# A nanobody at the surface of a DUF695 protein

The starting design is a 115-residue nanobody that sits with its CDR2 and CDR3 against a largely loop-built surface of the target, a DUF695 domain-containing protein from Mucilaginibacter. Every structure and effect described here is a prediction, with no binding measurements behind it.

Target sequence: MDKRDNLLNKIKACGFPEKEVFVSVAEFFDGNDDDGSIGCNIFPDPPSLNEFRDTLETITKDSRTDIIYVRIADIEDGDWFYTDTVYIAGDYTLEEIEEKFAPLKPDEVYKGLIYSKPSNIPSLKDGSIGYSVWWD

Starting nanobody: EVQLVESGGGLVQAGESLRLSCAASGSPIAGLPLGWYRQPPGKQREGVAAIKTTGRIEYAESVKGRFAISKANAKNTVYLQMNSLRPEDTAVYYCKVFYRYKEYWGQGTQVTVSS

The two are predicted to dock like this:
């Protein structure tokens, strides 16, 4: 069973689409070669899939990052699943999140989780603030 | 389910204007991210102009000040006004709408600008 099938089975087992499903950065990018899976509407040209992967991996390793997750928005038709949102929490202000994500050109950054919380997102550490980074 | 039909392309002289239309059916375009893209001969498709869900309008640097994107929600139609056309604007022009996490593209309309 290839990596796409394994992740699809996890997504369905977590209750997609009736329940929100978030996956780790590693899960979203391992086996993903679909440039259209994130940021496909960024104008005039989206960053490459590798730019998304490398930037998010760097942010994941930052000591200020508490958690970071990728929201599964759609699983239909295509080489990979679609995301429009990264949820990140850590010792960051809104401005710092905007600066860290600027190379990926998100359309909006919202304070807090803007979706129903899935059970697999752990409680935030003291002082950790969550943000939803959204692409149109 | 969403269908887009471009029209208004043609052959024009440098310095002239054209207005492209993209008639959408299958979904209202209000509140959807949408835009115009073009594919010059022998080149990759490139962004020309876009309207984001928020209403923000963006242009490629090469067309800024010469092209204007607009829409009429009541007519379910997206427009591209192209002024001061140059030979390098020669391309097939496509409209795109993003609806329920999928890209929908029109068939394209040819714009040819002669010197």

Numbering runs sequentially along each chain and follows no antibody scheme. In CDR1, Pro33 rests on the target's Asp136, to which Thr53 of CDR2 hydrogen-bonds. Other CDR2 residues meet the target's Asn41, Phe43 and Asp107, while CDR3 lies across its Cys40, Asn41, Ala73, Asp74 and Tyr82. Each variant carries substitutions in the binder and is compared with the reference, the best design so far.

## The CDR3 tip and CDR2

The first variant combines Tyr59Asn, Tyr101Glu and Lys102Arg. Tyr101 packs against the target's Ala73, Asp74 and Tyr82, while Tyr59 and Lys102 only graze its Phe43 and Asp77, respectively. On this prediction, the substitutions would make binding far weaker. No reliable pose emerges. A glutamate near the target's aspartates may be repelled, but the three effects cannot be separated.

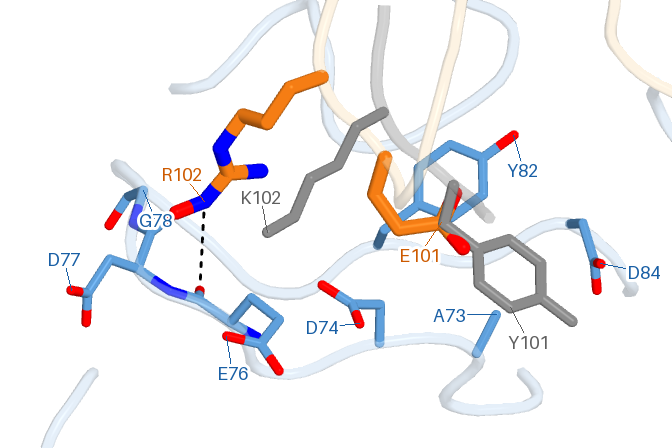
Tyr101Glu and Lys102Arg near the target's Asp74, Asp77 and Tyr82, with old side chains gray, new ones orange and target residues blue. In every panel, a dashed line is a polar contact in that particular model; some don't hold up in repeat predictions, and the text doesn't count them.

Thr53 hydrogen-bonds to the target's Asp136 through both backbone and side chain. The binder is changed by Thr53Ser, and what follows is an enhancement of predicted binding. Serine keeps the hydroxyl and the same bonds, so the contacts do not explain the gain. This variant becomes the reference.

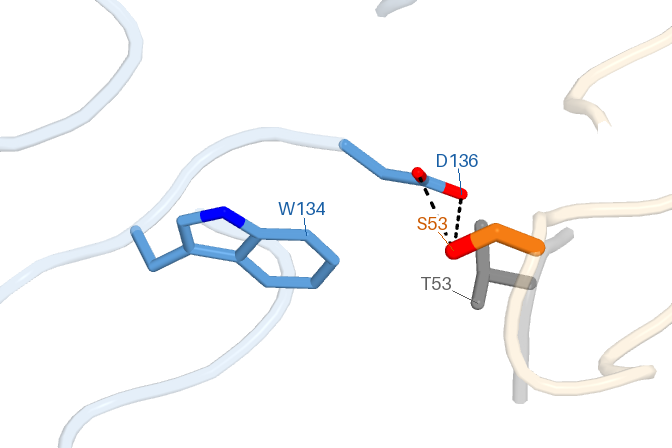
Thr53Ser beside the target's Trp134 and Asp136.

Tyr101Arg replaces the ring lying on the target's Ala73, Asp74 and Tyr82. Per the model, it probably impairs recognition of the target. The arginine still packs on Asp74 and Tyr82, forms a salt bridge with Asp74 and hydrogen-bonds to the Ala73 backbone. In this arrangement of the loop, those bonds apparently fail to make up for the broad aromatic face. Tyr101 stays.

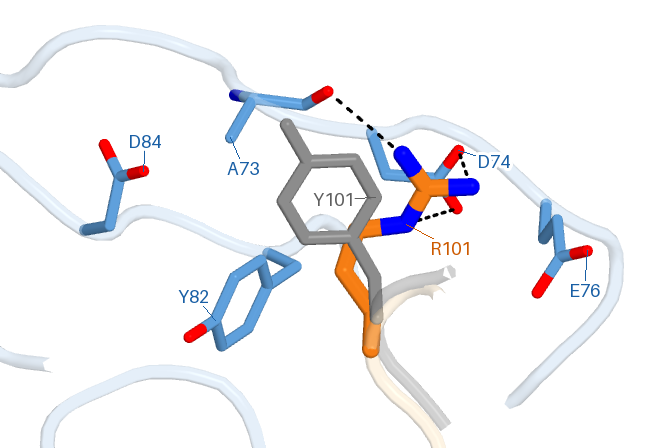
Tyr101Arg with the target's Ala73, Asp74 and Tyr82.

## CDR3 along the target's Cys40 and Tyr82

Glu103 lightly brushes the target's Cys40 and Asn41. It is the Glu103Gln variant that is assessed here, and its predicted binding is stronger than that of the reference. Gln103 settles against Cys40. Removing a negative charge without changing size plausibly suits this acidic target, and the substitution is carried forward.

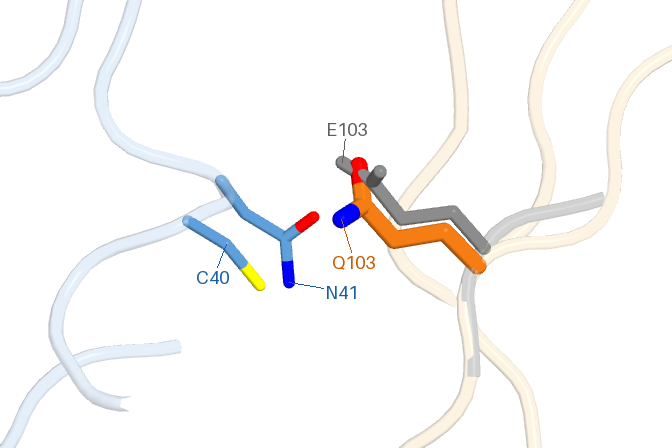
Glu103Gln next to the target's Cys40 and Asn41.

Phe98 packs on the target's Cys40, Asn41 and Tyr82. Phe98Leu, applied to this binder, yields a much looser binder in the model. Leucine makes only glancing contact with those residues and with the target's Asp136. It is hydrophobic too, but probably lacks the reach and flat surface needed to fill this space. Phe98 stays.

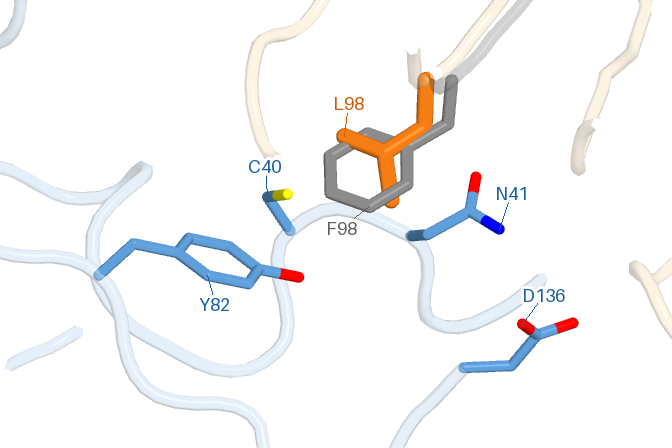
Phe98Leu among the target's Cys40, Asn41, Tyr82 and Asp136.

Tyr101Val puts a short, branched side chain where tyrosine covers the target's Ala73, Asp74 and Tyr82. One would expect this variant to bind far more weakly than the reference. Valine retains Asp74 and Tyr82 but not Ala73. Elsewhere, Lys96 loses a hydrogen bond to the target's Cys40 backbone, and Lys102 loses a salt bridge to its Asp77. Lys52 and Thr54 gain packing on the target's Asp136 and Trp134, but this apparently cannot offset a less well seated CDR3.

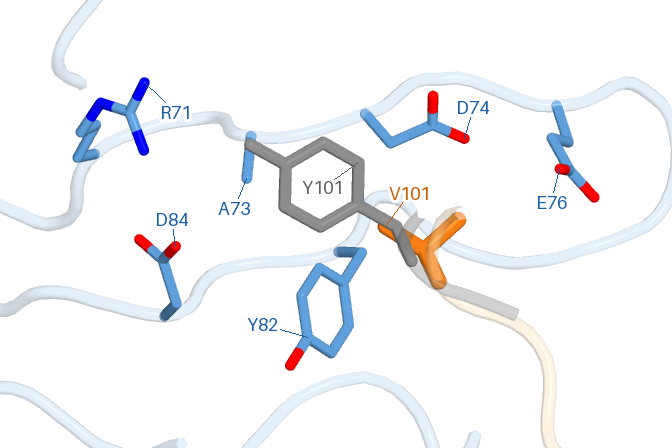
Tyr101Val facing the target's Ala73, Asp74 and Tyr82.

Gln103Tyr enlarges the residue resting on the target's Cys40. On this prediction, it would make binding much weaker. Tyrosine still packs on Cys40, but the binder's Lys96 loses its bond to that residue's backbone. The ring may crowd its surroundings, although the contacts say little about why the drop is so large. The reference is unchanged.

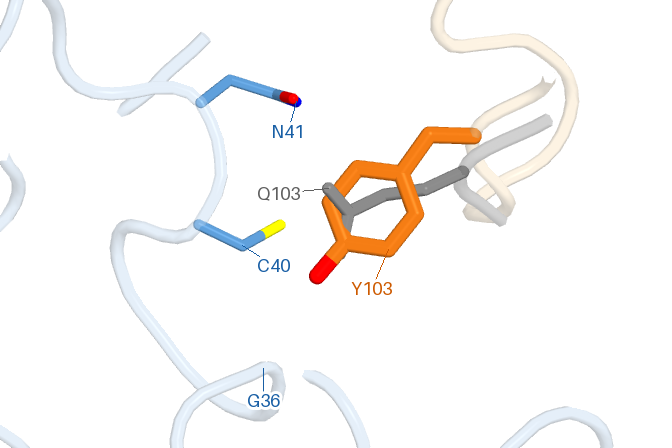
Gln103Tyr near the target's Gly36, Cys40 and Asn41.

## The target's Phe43 and acidic loops

Glu58Leu, Arg100Val and Tyr101Arg come together. Glu58 packs on the target's Phe43, Arg100 has no lasting contact, and Tyr101 covers the target's Ala73, Asp74 and Tyr82. The binder is changed at all three sites, and what follows for predicted binding is enhancement. This variant becomes the reference.

Leu58 keeps the Phe43 contact with a nonpolar side chain. Val100 takes over packing on the target's Asp74 and Tyr82, and its backbone hydrogen-bonds to Tyr82. Arg101 now forms a salt bridge with the target's Asp34, bonds to the backbones of Gly36 and Trp80, and packs on Gly36, Asp77 and Tyr82. The binder's Lys52 and Phe98 gain contact with the target's Asp136, and Thr54 with its Trp134. Lost are the Arg56 salt bridge to the target's Asp107, the Lys96 bond to its Cys40 backbone and the Gln103 packing there.

Tyr101Arg alone was unfavorable, so context matters. Valine may fill the tyrosine's old place and free arginine to reach a better site, but no single substitution can claim the gain.

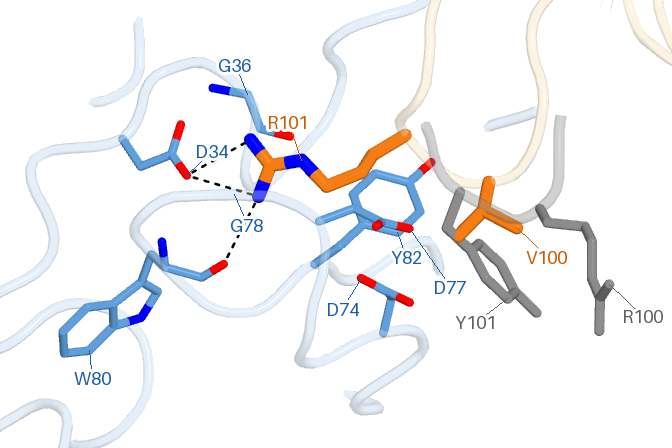
Arg100Val and Tyr101Arg with the target's Asp34, Gly36, Asp74, Asp77, Trp80 and Tyr82.

Another variant joins Arg56Ile, Leu58Pro and Phe98Leu. Arg56 now has no stable partner, Leu58 lies on the target's Phe43, and Phe98 on its Cys40, Asn41 and Asp136. Per the model, this set probably impairs recognition severely. Ile56 finds no partner either, and Pro58 still meets Phe43. Leu98 keeps Cys40 and Asn41 but loses Asp136, while Val100 and Arg101 lose packing on the target's Asp74 and Gly36, respectively. Phe98Leu was harmful alone and likely contributes, and proline may also strain the backbone. None is kept.

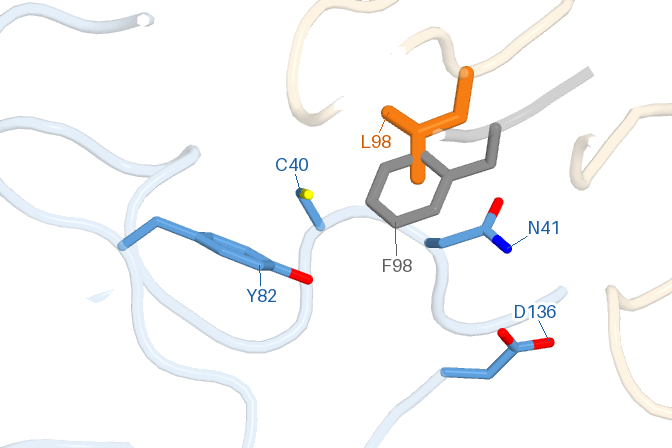
Phe98Leu beside the target's Cys40, Asn41, Tyr82 and Asp136.

## Across the three CDRs

The binder's Leu34, in CDR1, makes no sustained contact with the target. The Leu34Val variant is assessed next, and its predicted binding is on par with that of the reference. Valine also stays clear of the target. The binder's Tyr37 gains contacts with the target's Phe43 and Pro44, and Val100 gains a backbone bond to its Asn41. Meanwhile Lys96 loses its bond to Asn41, and Phe98 its packing on Cys40 and Asp136. These shifts may cancel out, and Leu34 is retained.

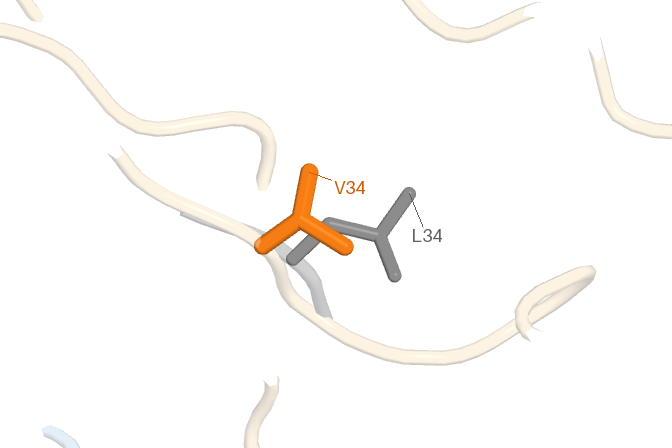
Leu34Val, with no target residue close enough to draw.

Lys52His, Ser53Lys and Phe98Tyr are made together. Lys52 bonds to the target's Asn41 backbone, forms a salt bridge with its Asp107 and packs on its Asp136. Ser53 hydrogen-bonds to Asp136, and Phe98 packs on the target's Cys40, Asn41 and Asp136. Applied to this binder, the substitutions yield a far looser predicted complex, with no dependable pose. Histidine is shorter than lysine and usually uncharged, lysine is much larger than serine, and tyrosine adds a hydroxyl. Any of these could be responsible, and none is kept.

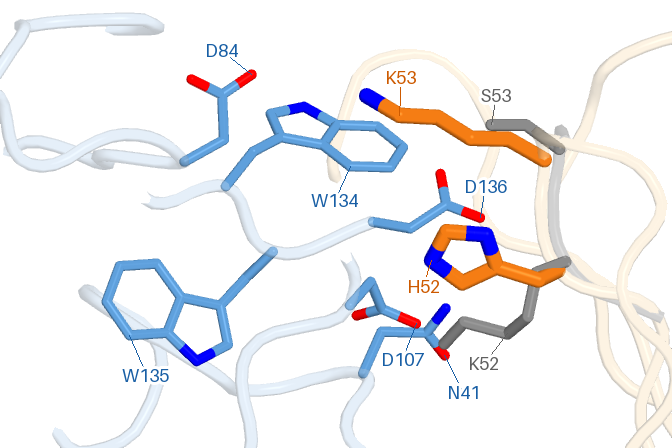
Lys52His and Ser53Lys, laid onto the earlier design's pose, near the target's Asn41, Asp107 and Asp136.

Leu58Tyr, Val100Trp and Arg101Lys alter the residues that meet, respectively, the target's Phe43, its Asp74 and Tyr82, and its Asp34, Gly36, Asp77, Trp80 and Tyr82. One would expect this variant to bind much more weakly. Tyr58 keeps Phe43 and adds a hydrogen bond to the target's Asp107, but Trp100 only skims Ala73 and Asp74. Lys101 retains just the Trp80 backbone bond and Tyr82 packing, and Lys102 loses its salt bridge to Asp77. Tryptophan may be too bulky, and lysine cannot bond in as many directions as arginine, though neither is tested alone. The reference stands.

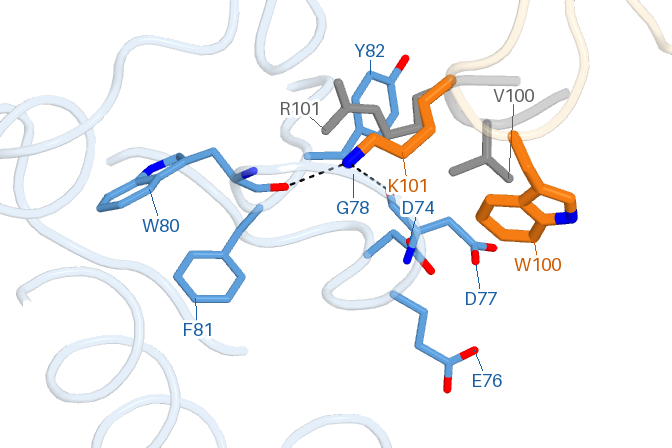
Val100Trp and Arg101Lys near the target's Asp74, Asp77, Trp80 and Tyr82.

Tyr99Ile changes a CDR3 residue with no persistent target contact. On this prediction, it would make binding about the same. Isoleucine does not engage the target either, which probably explains the tolerance. Tyr99 remains.

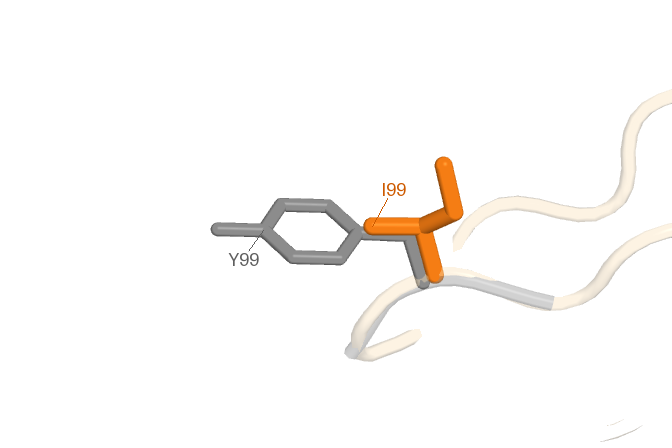
Tyr99Ile, with no target residue near enough to show.

Pro33 rests on the target's Asp136. The binder is changed by Pro33Ala, and what follows is impairment of predicted binding. Alanine hardly reaches Asp136, and Val100 and Lys102 lose packing on the target's Asp74 and Asp77, although Tyr37, Thr54 and Gln103 pick up contacts. Proline's ring probably supplies both contact surface and a stiffer CDR1, and it stays.

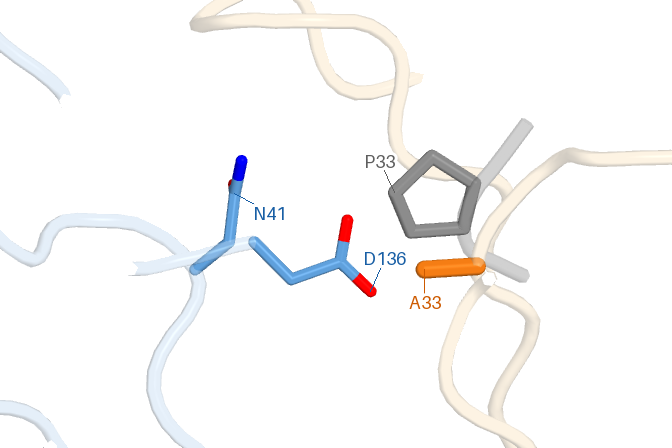
Pro33Ala beside the target's Asn41 and Asp136.

Ser53Thr, Leu58Gly and Phe98Tyr affect, respectively, the hydrogen bonds to the target's Asp136, the packing on its Phe43, and the packing on its Cys40, Asn41 and Asp136. Per the model, they probably impair recognition greatly, and no credible pose is found. Threonine was already less favorable than serine, and glycine leaves no side chain to meet Phe43. Phe98Tyr appears in both this and an earlier poseless variant, which is suggestive, but it is never tested alone.

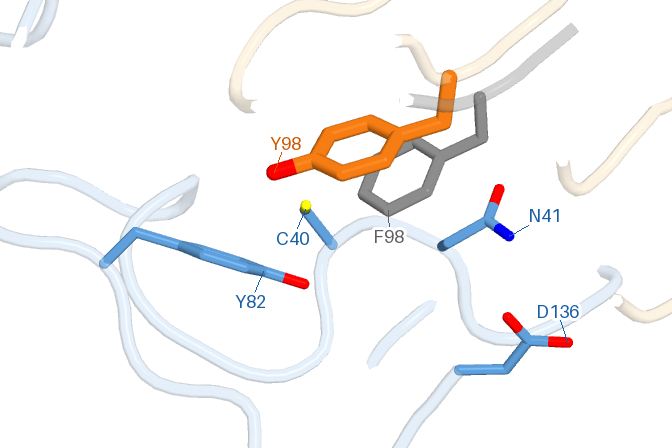
Phe98Tyr among the target's Cys40, Asn41, Tyr82 and Asp136.

## The interface as a whole

The best design carries Thr53Ser, Glu58Leu, Arg100Val, Tyr101Arg and Glu103Gln. It is predicted to bind far better than the starting nanobody, with a confidently modelled interface.

Final nanobody: EVQLVESGGGLVQAGESLRLSCAASGSPIAGLPLGWYRQPPGKQREGVAAIKSTGRILYAESVKGRFAISKANAKNTVYLQMNSLRPEDTAVYYCKVFYVRKQYWGQGTQVTVSS

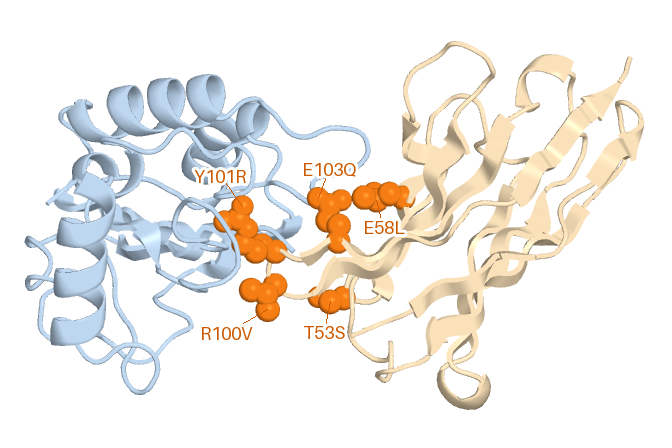
The final complex, with the target pale blue, the binder pale orange and side chains that differ from the start as orange spheres.

The predictions favor a binder that combines close packing with well-placed positive charges. Phenylalanine at 98 suits the target's Cys40 and Asn41, while Pro33 and a small hydroxyl side chain at 53 suit its Asp136. Lys52 reaches the target's Asp107, Lys96 its Asn41 and Lys102 its Asp77. Ala50 and Leu58 give nonpolar cover to its Phe43, and Thr54 rests on its Trp134. At the CDR3 tip, the favored arrangement is a compact Val100 on the target's Asp74 and Tyr82, with Arg101 extending to its Asp34 and nearby backbone. Neutral glutamine is preferred at 103, while binder positions 34 and 99 tolerate the hydrophobic replacements tried.

The same predictions argue against shrinking Phe98 or Pro33, placing tyrosine at 103, or swapping Tyr101 for valine or arginine on its own. Acidic residues in CDR3 and great bulk at 100 also look unpromising, though that evidence is less direct. Even on this acidic target, a new salt bridge does not guarantee better predicted binding if it comes at the cost of good packing.